# Designing a minibinder against a HigA-family antidote protein

Our target was a HigA-family addiction module antidote protein from the Terrabacteria group: MRVPTNRRPPHPGRILRKYFLDNLGIDQQQLANGIGVEYKRINSIVNERRDISEDTALRLAKYFGNTPGFWLNLQSVYNLYKAEQKVREELDKIRTFTVSSCTSEQIESDRITNIDKGDSSILANSPRDD

We started from this 71-residue minibinder: SPSSSALRRLRRLLRSIAEKGSPEAREYIRRRLGISPRMLEILVSVIKNPDADEFIEALASVFEEIEERQQ

Here is the predicted structure of the unmutated complex.
């Protein structure tokens, strides 16, 4: 699970603006031109009004030389935090499924299997972009 | 959520890249992180910024190899 504990994760647009654009001296129009999107899309993302979509993540990854998963995982962590805040009380009512009618031996493999099977970190670390 | 040990290990890894600087060490770490040489340059420049903790925490939440995974 990638939901942060006590700290609000930054919107991926803040990461893009502060640590990529500002740090590298790239303005928003230059980025928009470089990835072939309208300026308004970049402006909305860096001002935290728009999510990074799969299309934008692919374009950013090509441009910066990282992976689409880097951007999508940042977006997912942010979205999960926000969603958890909205539904905290309802989540507290849900009981975790148990296999108490089955032996615990069937559950031990789940601990060996990565529980965040969404495999977002594998996608984020795809070596295809080196 | 990522533990403080995963965050400390990510910080040490990134500072080792910045401080040691050998081409072999940088290439090893670059491949382990699965990033391009340009992205490594970005990371090295960012970790020198005293305001980089937010970025490092975001990276820790993203990079599975850096975070300890339950086996």

The target site included a loop around Arg7 and Pro10, a helical stretch from Arg14 to Leu24, and a region from Phe64 to Leu80. All structures and outcomes here were computed, so they reflect predicted interfaces rather than measured affinities. Each step mutated the best design so far and was compared with it.

## 1. Ser61Gln + Glu65Tyr

The binder bearing Ser61Gln + Glu65Tyr was predicted to outperform the starting design, which had no reliable placement on the target. Both mutations lay in helix 4. Gln61 hydrogen-bonded to the target's Thr5 and Arg7 backbone and rested against Pro9, while Tyr65 lay across Ser76, Val77 and Leu80. A longer polar reach and a broad aromatic face plausibly suited these surfaces, though we could not divide the credit. We kept both.

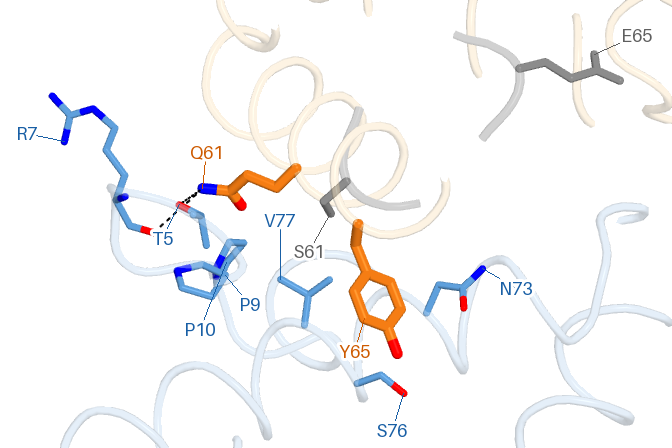
Ser61Gln + Glu65Tyr near target Thr5, Arg7, Pro9, Ser76 and Val77, with old side chains gray, new ones orange and target residues blue. Only one of the repeated predictions is pictured each time, with dashes for its possible hydrogen bonds; a bond that most other predictions lack is treated as absent in the text.

## 2. Glu64Gln

With Glu64Gln, the model suggested, the binder might well bind just as before. In helix 4, Glu64 had only grazed the target's Pro4, and Gln64 found no stable partner, so the charge seemed to matter little. The binder repositioned, trading contacts with target Tyr19 and Phe20 for one with Met1. We stayed with glutamate.

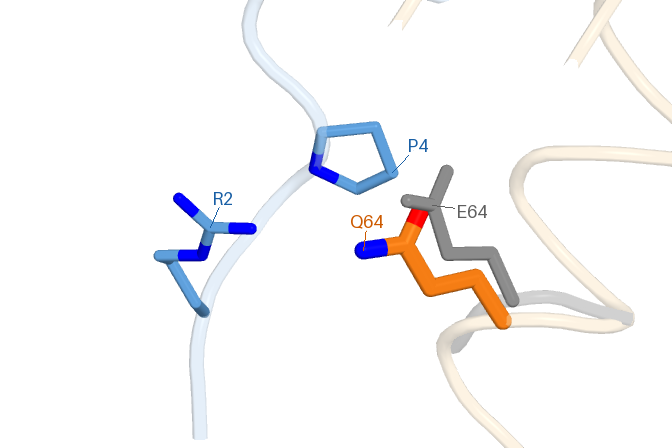
Glu64Gln with target Arg2 and Pro4.

## 3. Ile66Arg

Incorporating Ile66Arg was not expected to alter affinity appreciably. This helix 4 isoleucine had leaned on the target's Asn73, whereas arginine formed a salt bridge with Asp130 at the target's very end. Other contacts were exchanged as the binder moved. Chain ends are often mobile, which might explain why the bridge brought no advantage. We retained isoleucine.

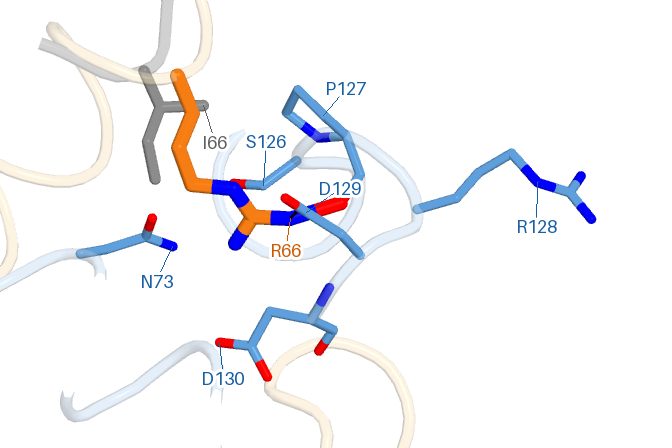
Ile66Arg with target Asn73, Asp129 and Asp130, the old binder overlaid on the new pose.

## 4. Asn49Arg

In this model, Asn49Arg appeared to leave the binder better at binding. Asn49, in the loop between helices 3 and 4, had made no lasting contact. Arginine reached the target's Tyr19, although binder Phe55 lost contact with target Phe20. A long, flexible side chain may have helped span the gap, and we carried Arg49 forward.

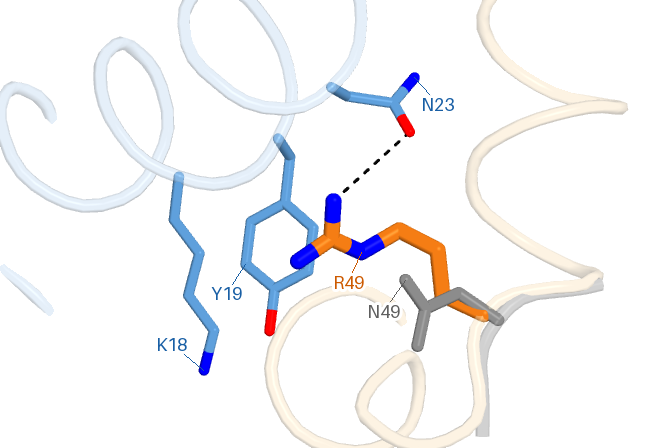
Asn49Arg with target Lys18, Tyr19 and Asn23, the old binder overlaid on the new pose.

## 5. Arg38Ile

The binder bearing Arg38Ile was predicted to perform like the best design so far. From helix 3, Arg38 had hydrogen-bonded to the backbone of target Tyr63. Isoleucine could not do that, and merely brushed target Leu24 and Phe64. The binder shifted, bringing its Arg49 near the target's similarly charged Lys18. The hydrogen bond seemed dispensable, but with nothing gained, Arg38 stayed.

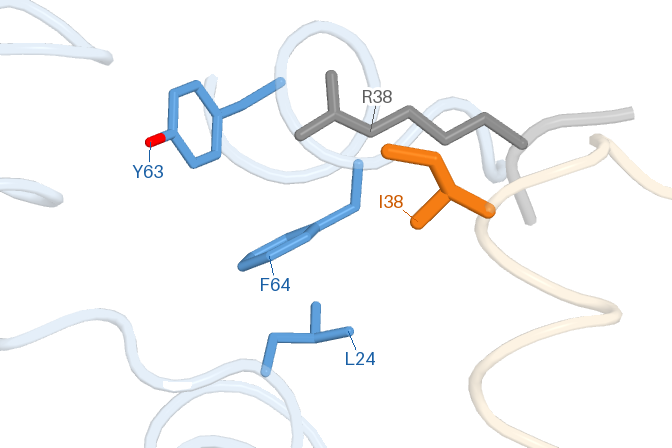
Arg38Ile with target Leu24, Tyr63 and Phe64.

## 6. Arg49Tyr

With Arg49Tyr, the binder might well bind less avidly, according to the prediction. Arginine had lain against the target's Tyr19, but with tyrosine in this loop the binder could no longer be placed with confidence. Size alone was apparently insufficient, and arginine's flexibility or charge may have mattered. We kept Arg49.

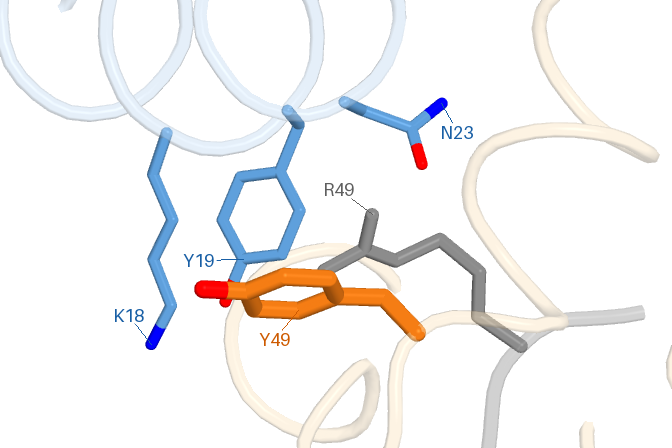
Arg49Tyr with target Lys18, Tyr19 and Asn23.

## 7. Ser1Glu + Ala58Arg + Ile66Leu

Incorporating Ser1Glu + Ala58Arg + Ile66Leu was predicted to reduce affinity sharply, and no dependable pose remained. Ser1, at the binder's tip, had held no target contact. In helix 4, Ala58 had sat against target Pro10, and Ile66 against Asn73. Arginine might have crowded a space suited to a methyl group, but we could not isolate its effect. We dropped all three.

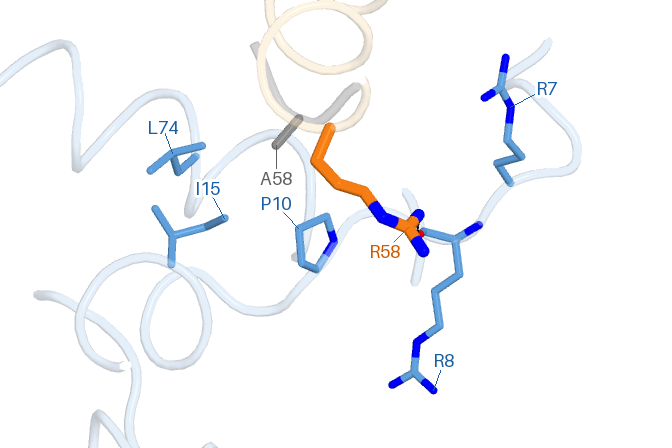
Ala58Arg with target Arg7, Arg8, Pro10, Ile15 and Leu74.

## 8. Ser45Tyr

In this model, Ser45Tyr appeared to leave the binder worse at binding. The helix 3 serine had hydrogen-bonded to the target's Asn23, while tyrosine rested on Leu24 instead. Tyrosine also has a hydroxyl, but holds it much farther out, and the new packing probably failed to repay the lost bond. Ser45 remained.

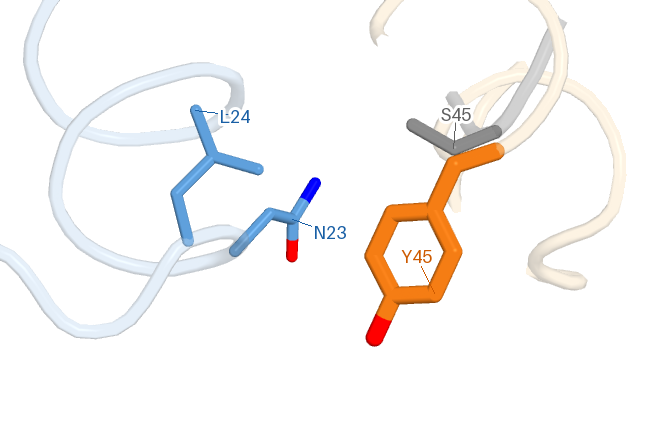
Ser45Tyr with target Asn23 and Leu24, the old binder overlaid on the new pose.

## 9. Ile42Ser

The binder bearing Ile42Ser was predicted to fall far below the best design so far. Ile42, in helix 3, had nestled against the target's Phe20 and Leu24. With serine, the model found no convincing arrangement. A small polar residue presumably could not cover that greasy patch, so we held on to isoleucine.

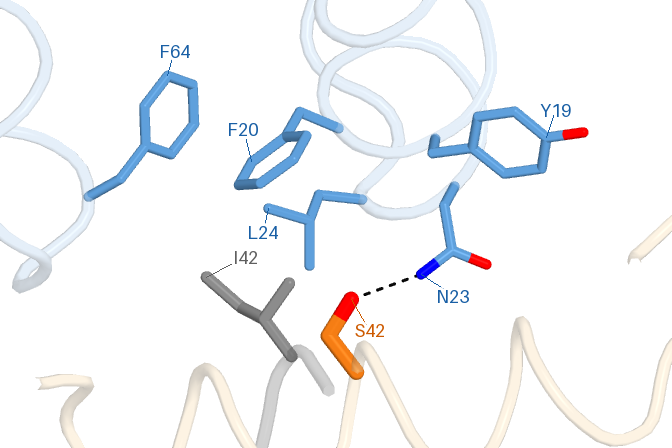
Ile42Ser with target Tyr19, Phe20, Leu24 and Phe64.

## 10. Ser45Gly

With Ser45Gly, the modelled binder might well hold the target less avidly. Glycine scarcely reached target Asn23, serine's hydrogen-bond partner, and the binder moved. Glycine can also loosen a helix, but both replacements at this position had lost the same bond, suggesting that a short, well-placed hydroxyl mattered. Again, serine stayed.

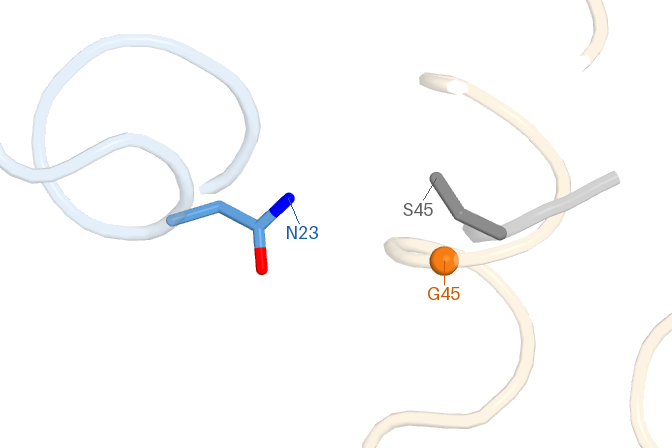
Ser45Gly with target Asn23.

## 11. Tyr28Arg + Glu54Asp

Incorporating Tyr28Arg + Glu54Asp was expected to reduce affinity. Position 28, in helix 2, had no persistent target contact with either residue. In helix 4, Glu54 had formed salt bridges with target Arg14 and Lys18, hydrogen-bonded to Tyr19 and touched Pro10. The shorter aspartate kept only the Lys18 bridge. Lost reach was a plausible cause, although Tyr28Arg might have disturbed the binder's fold. Neither was kept.

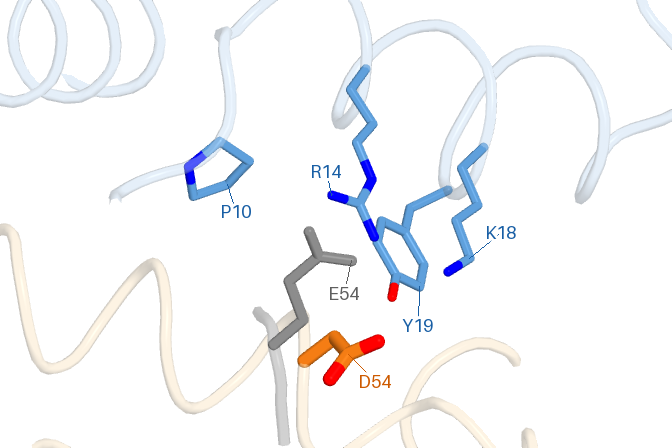
Glu54Asp with target Pro10, Arg14, Lys18 and Tyr19.

## 12. Met39Asp

In this model, Met39Asp appeared to leave the binder far better at binding. Met39, in helix 3, had touched the target's Phe20 and Asn66. Aspartate hydrogen-bonded to Asn66 and fitted against both it and Phe70.

The binder also resettled. Its Ser36, Arg38 and Ile42 gained packing against target Asn66, Gly65 and Tyr19, respectively. Meanwhile, binder Ser36 lost a hydrogen bond to the target's Gly65 backbone, Glu54 lost its bond to Tyr19, and Arg49 left that ring. A short hydrogen-bond acceptor may have seated helix 3 more favorably. We carried Asp39 forward.

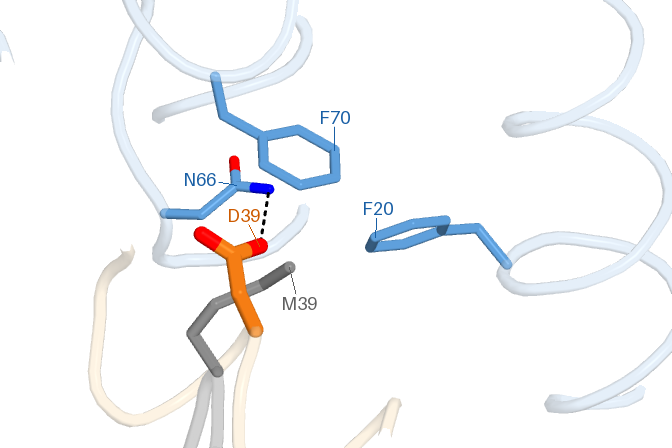
Met39Asp with target Phe20, Asn66 and Phe70, the old binder overlaid on the new pose.

## 13. Asp51Glu + Ala58Gly + Glu68Arg

The binder bearing Asp51Glu + Ala58Gly + Glu68Arg was predicted to underperform the best design so far by a wide margin, and its placement became uncertain. Loop residue Asp51 had paired with target Lys18 and hydrogen-bonded through its own backbone to Tyr19. In helix 4, Ala58 had fitted against target Pro10 and Ile15, while Glu68 had only skimmed Met1 and Arg2. A misplaced carboxylate, a missing methyl or the charge reversal could each have contributed. We discarded the set.

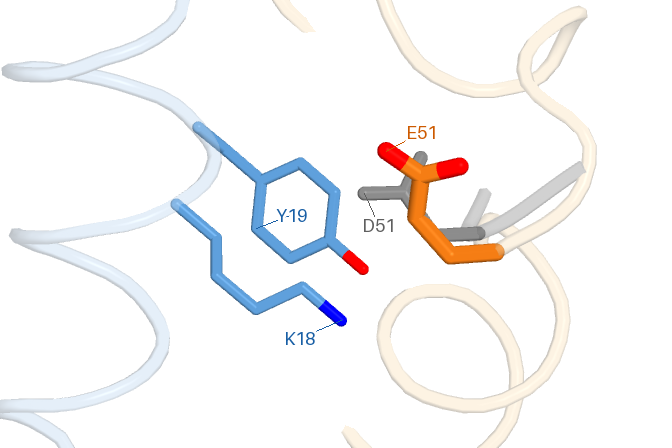
Asp51Glu with target Lys18 and Tyr19, the variant overlaid on the earlier design's pose.

## 14. Arg38Ile + Glu64Gln + Ile66Leu

With Arg38Ile + Glu64Gln + Ile66Leu, the prediction was that the binder might well bind more avidly. Arg38 had by now been hydrogen-bonding to the target's Phe64 backbone and touching Gly65, whereas Ile38 settled against Asn66. Gln64 gave up a faint contact with target Pro4, and Leu66 met Asn73 more lightly than isoleucine had. As the binder shifted, its Ile42 left target Leu24.

These contacts did not readily explain the gain. The first two mutations had each been neutral in earlier designs, so the combination, or the presence of Asp39, may have mattered. We kept all three.

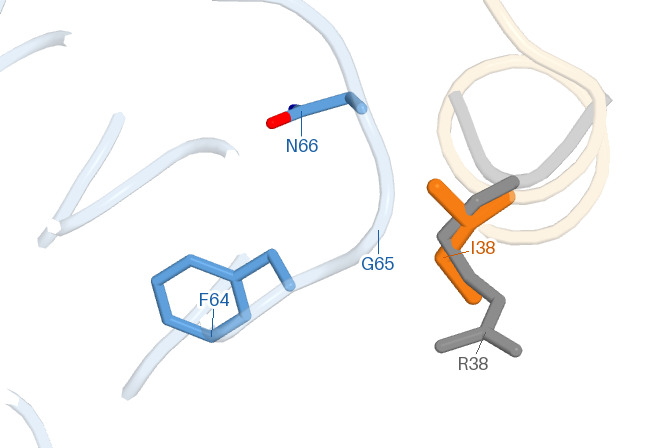
Arg38Ile with target Phe64, Gly65 and Asn66, the old binder overlaid on the new pose.

## 15. Glu54Phe

Incorporating Glu54Phe was predicted to cut affinity severely. Glutamate had bridged to target Arg14 and Lys18 and lain against Pro10. Phenylalanine found the target's Tyr19 as the binder moved, but could form no salt bridge. Like the aspartate variant, this suggested that the site favored an acid long enough to reach both basic residues. Glu54 stayed.

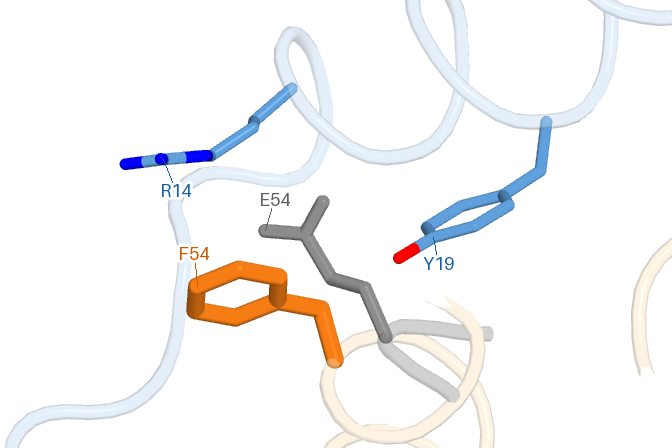
Glu54Phe with target Arg14 and Tyr19, the old binder overlaid on the new pose.

## 16. Glu68Ala

In this model, Glu68Ala appeared to leave the binder no better or worse at binding. Near the end of helix 4, neither residue engaged the target consistently, so although the binder shifted, there was probably little to lose. We left glutamate in place.

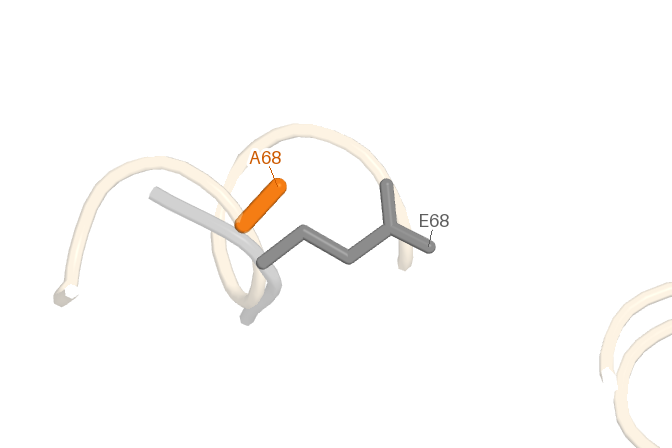
Glu68Ala with no target residue close enough to draw, the old binder overlaid on the new pose.

## 17. Leu13Ala

The binder bearing Leu13Ala was predicted to underperform the best design so far. Neither residue at this helix 1 position held a target contact. The binder moved, and its Glu57 even gained a salt bridge with target Arg7, so the contacts left the decline unexplained. Leucine may have supported the binder's own fold, and we retained it.

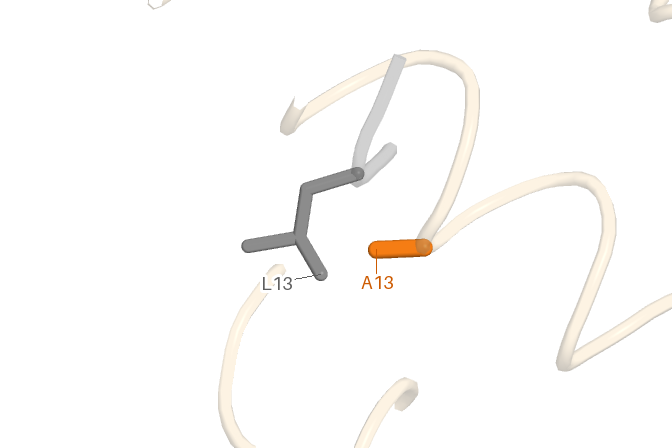
Leu13Ala with no target residue close enough to draw, the old binder overlaid on the new pose.

## What the target wanted

The best design overall came from step 14 and carried Arg38Ile + Met39Asp + Asn49Arg + Ser61Gln + Glu64Gln + Glu65Tyr + Ile66Leu. It had a confidently modelled interface and was predicted to bind far better than the start.

Its sequence was: SPSSSALRRLRRLLRSIAEKGSPEAREYIRRRLGISPIDLEILVSVIKRPDADEFIEALAQVFQYLEERQQ

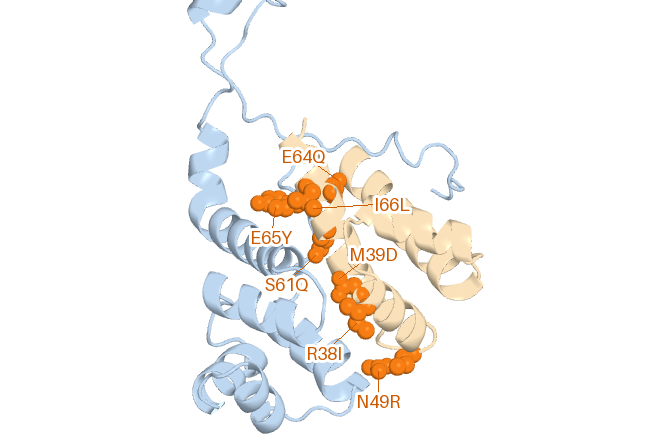
The whole final complex, with the target pale blue, the binder pale orange and side chains that differ from the start as orange spheres.

So what did the predictions favor? Along the binder's helix 3, they favored a short acceptor, Asp39, at target Asn66, a hydrophobic Ile42 against Tyr19 and Phe20, and a small hydroxyl, Ser45, at Asn23. In the following loop, they preferred the long, flexible Arg49, which ended up hydrogen-bonded to target Asn23, and retained Asp51 opposite Lys18.

Along helix 4, they favored the long acid Glu54 for target Arg14 and Lys18. With less direct evidence, they supported a small Ala58 against target Pro10 and Ile15, a polar Gln61 at the Arg7 backbone, and an aromatic Tyr65 over Ser76, Val77 and Leu80. Binder Phe55 and Val62, never varied, added nonpolar packing near target Phe70 and Leu74, respectively.

The predictions argued against serine at binder position 42, tyrosine or glycine at 45, tyrosine at 49 and phenylalanine at 54. They also urged caution about shortening Glu54, resizing Ala58, or trimming a residue such as Leu13 simply because it did not touch the target.